Designing a nanobody against a Planctomycetota metallopeptidase family protein

The binder covers a largely helical surface of the target, a metallopeptidase family protein from Planctomycetota, where a stretch rich in proline and tryptophan lies beside leucines and charged residues. All structures and binding effects described here are computed predictions, and none has been measured.

Target sequence: MPATVHPRERDVFDGLLEEEIEALPAPWTAWLEEVAVIVEDRVPPAIAEDMGLTADEAEGLLGLHTGVPLTERSVEDPASLPPEVRLFRAGLLAHAGWSRRRDSPATRARLAEQIRVTLLHELGHHAGLDEDDLDEAGYG

Starting nanobody: EVQLVESGGGLVQPGRSLTLSCAASGFTVRNFINGWYRQAPGKQRELVAAILGKSTKYADSVKGRFTISRDNAKNSIYLQMNSLRPEDTALYYCAAMAILSIDEYWGQGTQVTVSS

Computed backbone of the complex, before any changes:
């Protein structure tokens, strides 16, 4: 059974996320306003099943864009649900190496950076970029 | 090295059109948020239009009149400006913002003057 994210860890994560969102340059905020940003501790079982994820893969997932990307919306589509960007606390905390026992300026900086990179990656998907586009942008 | 070079500015009468071009080198425009910004004398620089992937955004003051586009084969970004007004007078900058970092690249600007 996977470990529960501690309430203190949620507070640190959510505070860093708020700081990163507030620091984004204006071009990004125009796209950010069109999505719901949802933070969850772990990937919901239904999503993991739909994606065919193993338990280890689900535990390591950092973020996910769901809903209809802007490039696929149609004027004849009934009011579609707003697109969503999900960030997963457990995956991001582990990936950054931050915990209550590993709390330092360096580990907080790594966590903040990984939160930002993951958020922007998923906003890229919302804007219609595929993984090849995002890989080139990230590894340039 | 990274360069963004704007062109196409000039003096035009109200109601006319101009096309601004921005040629990029040293990086691939496809992998960035690309945008046009403008700065009128005594004012702060403001975003005019931005493109990310196939998605576009516009300032309210230019919606319906301006169109941003990108030609990945030419590694270039364009701004079509129709129905120009005197308040569109400004120095126009091309910019590219990295998608996965906070790196920014800016051109030197091209002047657009809309006057009778």
């Amino acid at each position: 059974m996977p470990a529960t994210v501690h309430p203190r860890e949620r507070d640190v994560f959510d505070g860093l996320l708020e700081e990163e969102i507030e620091a984004l340059p204006a071009p990004w905020t125009a796209w950010l306003e069109e999505v719901a940003v949802i933070v969850e501790d772990r990937v919901p079982p239904a999503i993991a099943e739909d994606m065919g994820l193993t338990a280890d893969e689900a535990e390591g997932l950092l973020g996910l864009h769901t809903g209809v990307p802007l490039t696929e919306r149609s004027v004849e589509d009934p009011a579609s649900l707003p697109p969503e960007v999900r960030l997963f606390r457990a995956g991001l905390l582990a990936h950054a190496g931050w915990s209550r026992r590993r709390d330092s300026p360096a580990t907080r900086a790594r966590l903040a950076e990984q939160i930002r990179v993951t958020l922007l990656h998923e906003l890229g998907h919302h804007a219609g970029l595929d993984e090849d586009d995002l890989d080139e942008a990230g590894y340039g | 090295e990274v360069q963004l070079v704007e062109s196409g500015g000039g003096l035009v009468q109200p109601g006319r059109s101009l096309t601004l071009s921005c040629a990029a080198s040293g990086f691939t425009v496809r992998n960035f948020i690309n945008g046009w910004y403008r700065q009128a004398p005594g004012k702060q620089r403001e975003l005019v239009a931005a493109i990310l992937g196939k998605s576009t955004k516009y300032a309210d003051s230019v919606k319906g009149r301006f169109t941003i586009s990108r030609d990945n084969a030419k590694n270039s970004i364009y701004l079509q400006m129709n129905s120009l007004r005197p308040e569109d007078t400004a120095l126009y900058y091309c910019a590219a913002m990295a998608i996965l970092s906070i790196d920014e690249y800016w051109g030197q600007g091209t002047q657009v003057t809309v006057s009778s």

Numbering runs sequentially along each chain, with no antibody scheme. Mutations are always in the binder, whose variable loops are CDR1, CDR2 and CDR3. Each mutant is built from and compared with the reference, meaning the best design so far.

1. Changing A to E at position 98 and I to V at position 102 gives a mutant that is superior by the score and becomes the reference. In CDR3, residue 102 trades target R116 for target P25, a nonpolar ring suited to valine. Binder M97 also reaches that proline, while the backbone of binder L100 hydrogen-bonds to target R116. The glutamate finds no lasting partner, though neither mutation is tested alone.

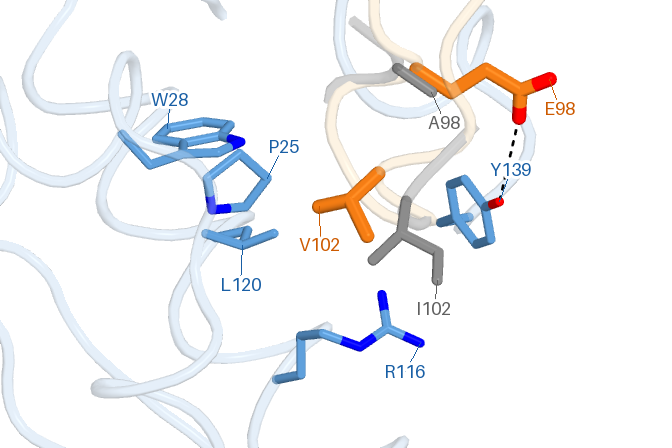
I to V at position 102 and A to E at position 98, with old side chains gray, new ones orange, and target residues, including P25, W28 and R116, blue. Throughout, dashed lines are the polar contacts of just the one model drawn; the discussion ignores those that don't recur across predictions.

2. With K to G at position 54 and I to Y at position 99, the mutant is inferior by the score. The tyrosine keeps isoleucine's contact with target W28, adds target L129, L134 and A137, and hydrogen-bonds to the target backbone at L120 and G124. The glycine makes a backbone hydrogen bond with target A127, which lysine only grazes. These gains do not explain the setback.

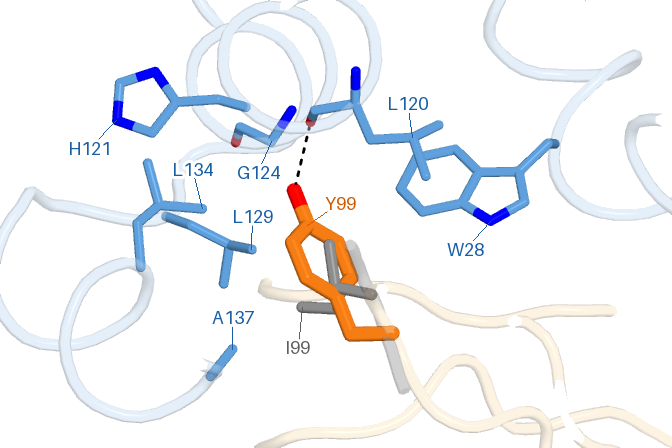
I to Y at position 99, with target W28, L120, G124 and L129.

3. R to S at position 30 and S to T at position 101 leave the score about level, so the reference stands. Residue 30 gives up a salt bridge to target D133, and residue 101 a backbone hydrogen bond to target R116. Both bonds appear dispensable here, as polar contacts competing with water often are.

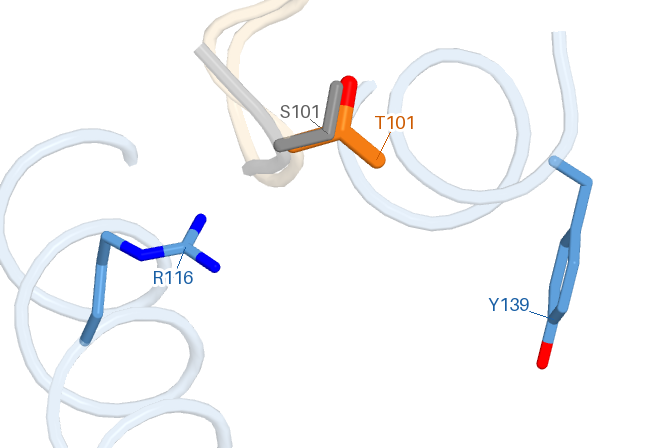
S to T at position 101, beside target R116 and Y139.

4. This mutant combines I to V at position 33, L to I at position 52, M to I at position 97 and I to Y at position 99. It is superior by the score, and all four carry forward. Where isoleucine meets only target W28, binder Y99 also lies against target L120, G124, L129 and L134. It hydrogen-bonds to the target backbone at L120 and G124, and through its own backbone to target W28. Binder V33 and I97 gain target W28, while binder I52 exchanges target W28 and A127 for L129. Since mutant 2 has the same tyrosine, its value may depend on its neighbors.

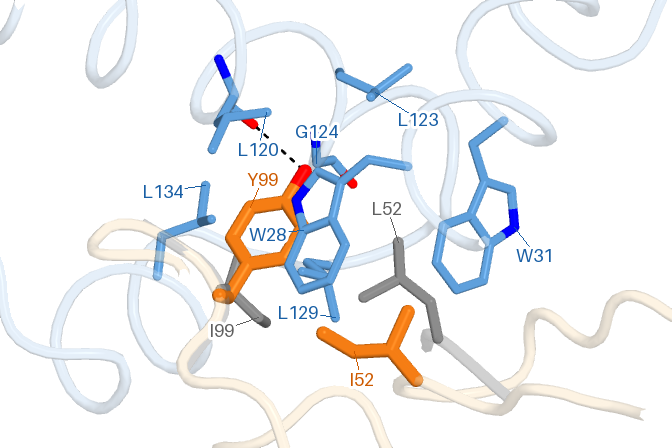
I to Y at position 99 and L to I at position 52, among target W28, W31, L120 and L129.

5. R to S at position 30, I to L at position 52, L to G at position 100 and E to Q at position 104 make a mutant far inferior by the score. Glycine keeps the backbone bond to target R116 but has no side chain to replace leucine against target L120 and Y139, a plausible cost. Residue 30's salt bridges to target D133 and E136 also vanish, as does the bond from binder Y99 to target W28.

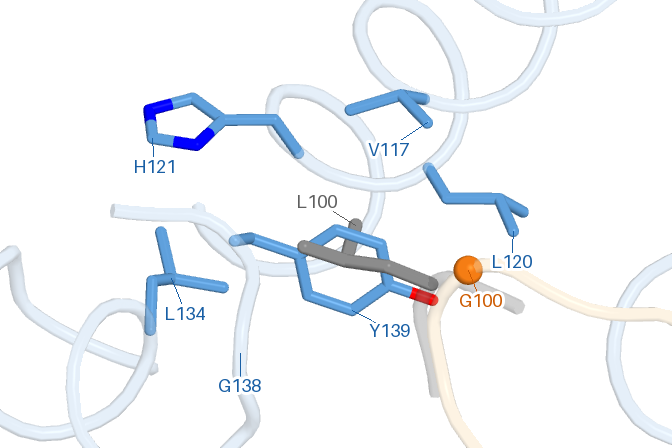
L to G at position 100, facing target L120, H121 and Y139.

6. The pairing of G to L at position 53 with I to W at position 97 is greatly inferior by the score. The leucine gains firmer contact with target L129. The tryptophan, however, rests on target P25 and P27 instead of P25 and W28, and binder Y99 loses its backbone bond to target W28. A large ring at 97 may disturb the fit there.

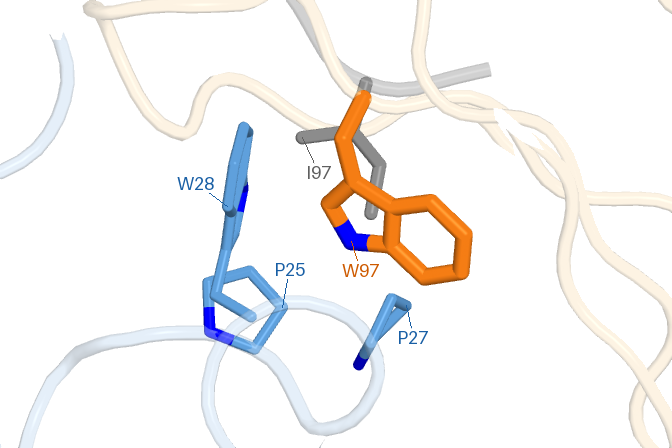
I to W at position 97, with target P25, P27 and W28.

7. K to G at position 54 together with E to Q at position 104 is superior by the score, giving a new reference. The new residues merely brush target T71 and P25, respectively. Elsewhere, binder framework residue Y37 gains a hydrogen bond to the backbone of target A26, binder K57 reaches target P27, and binder I97 leaves target P25. The benefit seems indirect and, given the same glycine in mutant 2, may depend on context.

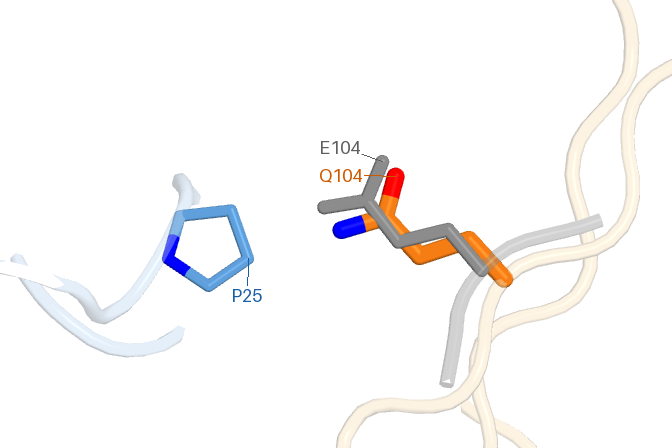
E to Q at position 104, near target P25.

8. Restoring the starting residues through I to M at position 97, E to A at position 98, Y to I at position 99 and V to I at position 102 is far inferior by the score. Binder I99 touches target W28, L129 and A137, but all of the tyrosine's hydrogen bonds disappear, along with its contacts to target L120, G124 and L134. This loss probably contributes, although the four mutations cannot be separated.

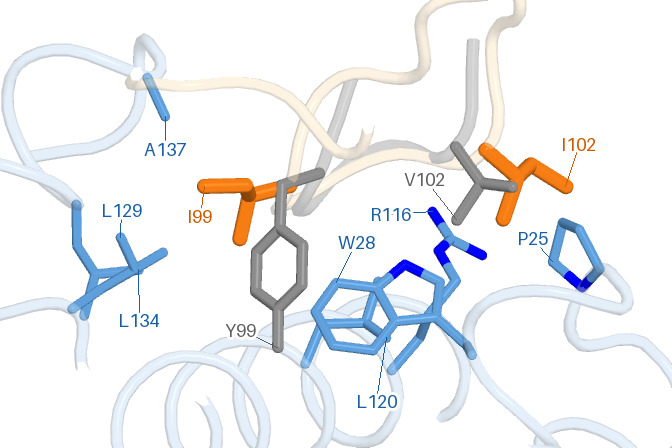
Y to I at position 99 and V to I at position 102, with target P25, W28 and L120.

9. Here the mutations are V to I at position 33, I to L at position 52, S to D at position 55 and V to D at position 102. The mutant is far inferior by the score and cannot be placed reliably on the target. In the reference, binder S55 hydrogen-bonds to target W31 and binder V102 rests on target P25. Aspartate is costly to strip of water and may suit neither spot, but there are no dependable new contacts to confirm this.

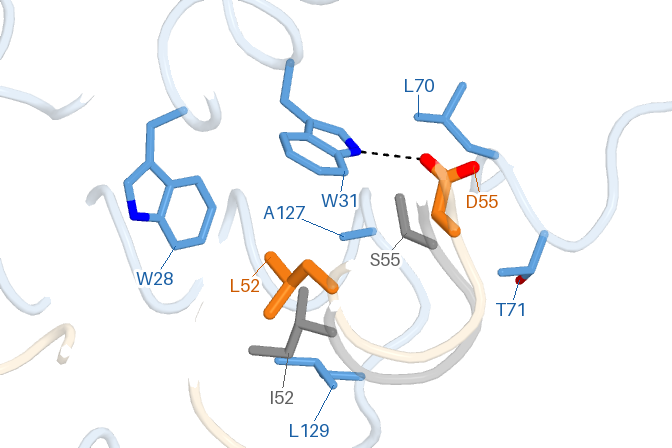
S to D at position 55 and I to L at position 52, with target W31, A127 and L129.

10. K to Y at position 57 plus L to V at position 100 proves inferior by the score, by a wide margin. The tyrosine keeps target P27 and A30 but forfeits lysine's contact with target W31 and its salt bridge to target E34. The shorter valine meets target V117 and Y139 in place of L120 and H121. Lost charge, lost reach or both could be responsible.

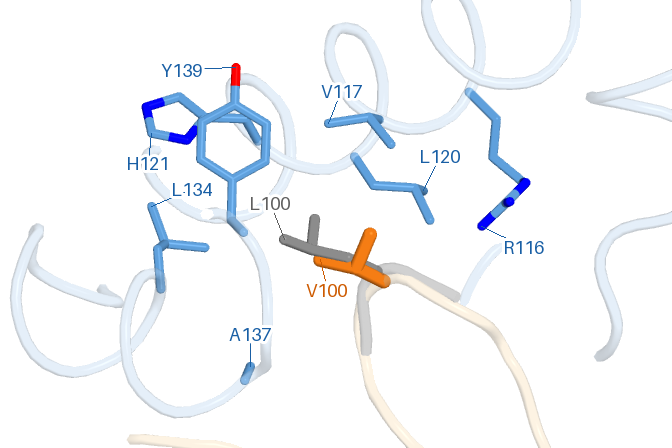
L to V at position 100, among target V117, L120, H121 and Y139.

11. A mutant carrying N to R at position 31, G to Q at position 54, I to Y at position 97 and Q to I at position 104 is greatly inferior by the score. Binder R31 gains a salt bridge to target E136 and binder Q54 settles against target T71, but these do not compensate. Like tryptophan earlier, tyrosine at 97 leaves target W28 for P25 and P27, again suggesting a poor site for aromatic rings.

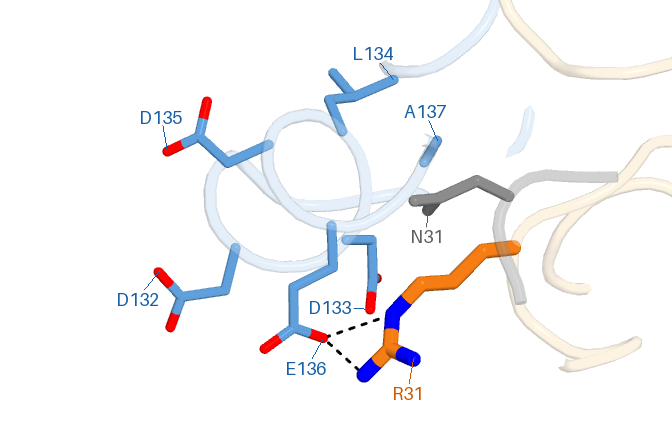
N to R at position 31, near target D132, D133 and E136.

12. With E to D at position 98 and V to D at position 102, the design is far inferior by the score. No trustworthy arrangement of the complex emerges. Mutant 9 shares both this result and aspartate at 102, which suggests, without isolating it, that a negative charge poorly replaces valine against target P25.

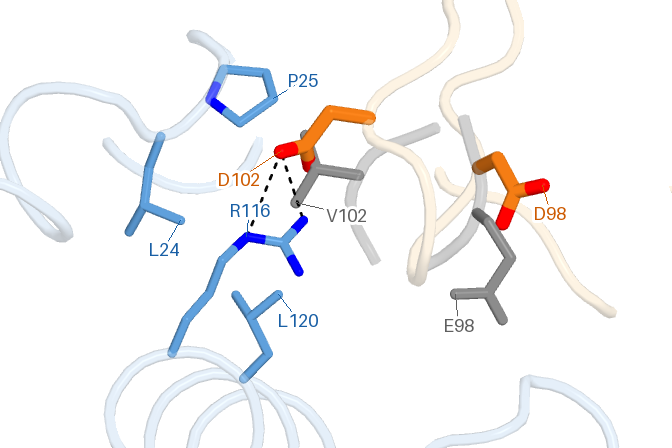
V to D at position 102 and E to D at position 98, with target L24, P25 and R116.

13. R to K at position 30, V to W at position 33, S to I at position 55 and S to D at position 101 yield a mutant much inferior by the score. The tryptophan meets target P27, W28 and W31 just as valine does, but the binder shifts, perhaps to accommodate its bulk. Isoleucine cannot keep serine's hydrogen bond to target W31, and a new salt bridge from binder K30 to target D133 does not rescue the design.

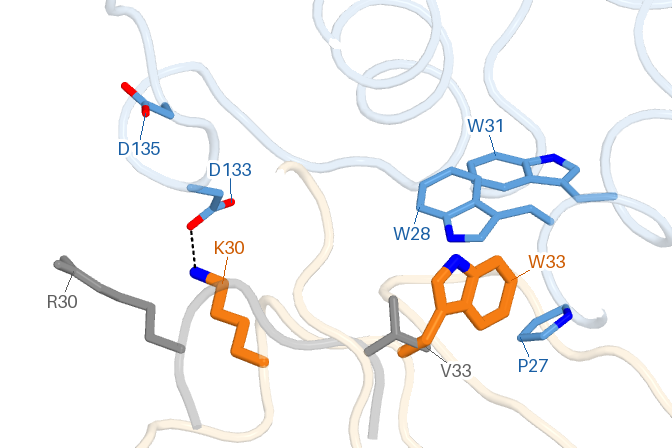
V to W at position 33 and R to K at position 30, with target P27, W28, W31 and D133.

14. Combining I to M at position 52, G to H at position 54, K to F at position 57 and Y to W at position 99 is inferior by the score. Methionine keeps isoleucine's partners, and histidine leans on target T71. Tryptophan packs broadly but lacks tyrosine's bond to the backbone of target G124, while phenylalanine retains only target A30 and drops the salt bridge to target E34. The polar losses may outweigh the added packing.

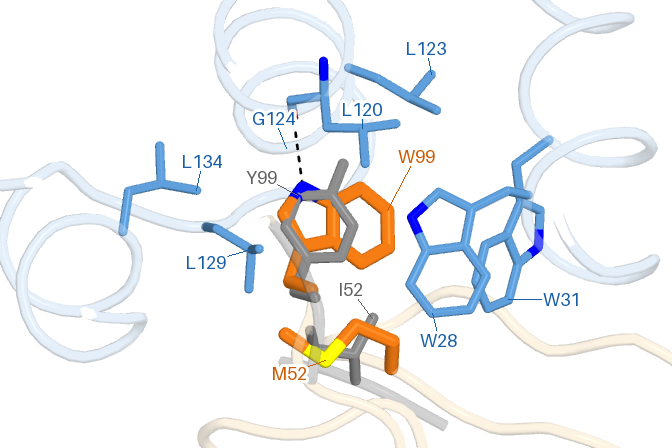
Y to W at position 99 and I to M at position 52, among target W28, W31, G124 and L129.

15. Y to I at position 99 with V to L at position 102 is inferior by the score. The leucine adds target W28 and L120 to valine's contact with target P25, but residue 99 loses its hydrogen bonds and touches only target L129. Extra nonpolar contact nearby apparently cannot replace the tyrosine.

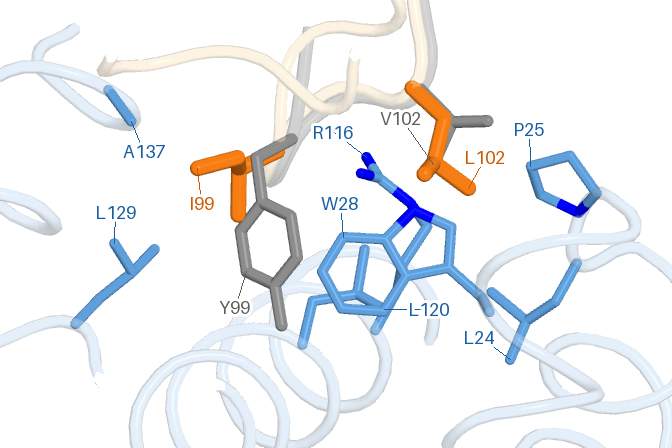
Y to I at position 99 and V to L at position 102, with target P25, W28, L120 and L129.

16. After L to Q at position 100 and S to T at position 101, the mutant is far inferior by the score. Glutamine hydrogen-bonds to target H121, and both new residues touch target Y139, but leucine's contact with target L120 is gone. Glycine and valine at 100 lose it too, suggesting that this hydrophobic contact matters.

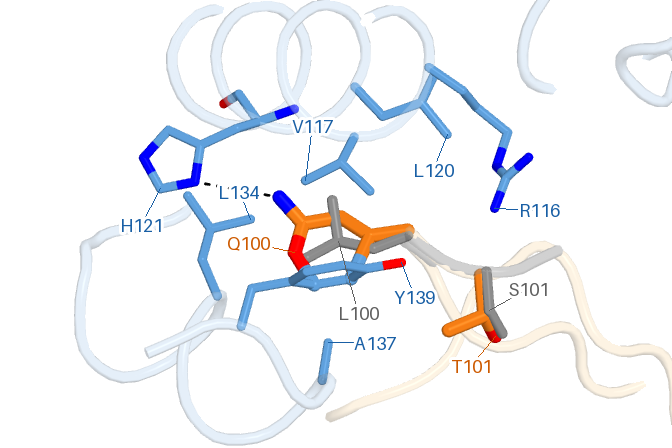
L to Q at position 100 and S to T at position 101, beside target L120, H121 and Y139.

The best design overall is mutant 7, far superior to the start by the score, with an interface predicted at moderate confidence. It carries the new binder residues V33, I52, G54, I97, E98, Y99, V102 and Q104.

Final sequence: EVQLVESGGGLVQPGRSLTLSCAASGFTVRNFVNGWYRQAPGKQRELVAAIIGGSTKYADSVKGRFTISRDNAKNSIYLQMNSLRPEDTALYYCAAIEYLSVDQYWGQGTQVTVSS

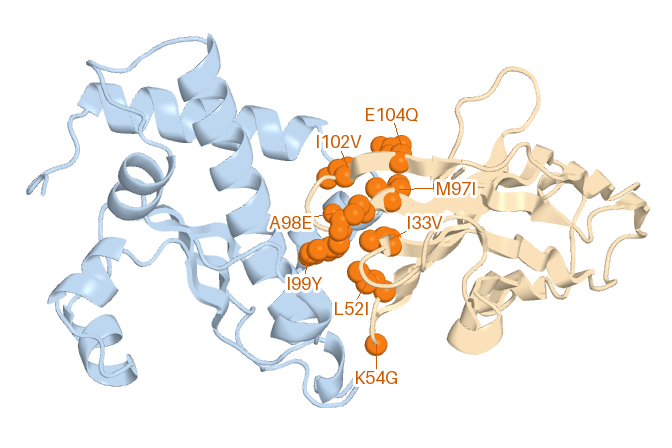
The whole final complex, with the target pale blue, the binder pale orange, and side chains that differ from the start as orange spheres.

The predictions favor a binder that covers target P25, P27, W28 and W31 with modest nonpolar side chains while reaching the helix around target L120. Because mutations always come in groups, each preference is an inference. In CDR3, they favor tyrosine at 99, whose ring can pack while its hydroxyl bonds to the target backbone, together with isoleucine at 97 on target W28, leucine at 100 on target L120 and H121, and valine at 102 on target P25. Around target W31, they favor binder V33 and I52 for packing, S55 for a hydrogen bond, and K57 for a salt bridge to target E34. The binder's framework residues Y37 and L47 extend the interface to target A26 and P27.

The predictions disfavor large aromatic residues at binder positions 33, 57 and 97, aspartate at 102, aspartate or isoleucine at 55, and short or polar residues at 100. Extra salt bridges from CDR1 show no clear benefit, and added contacts alone do not ensure better predicted binding.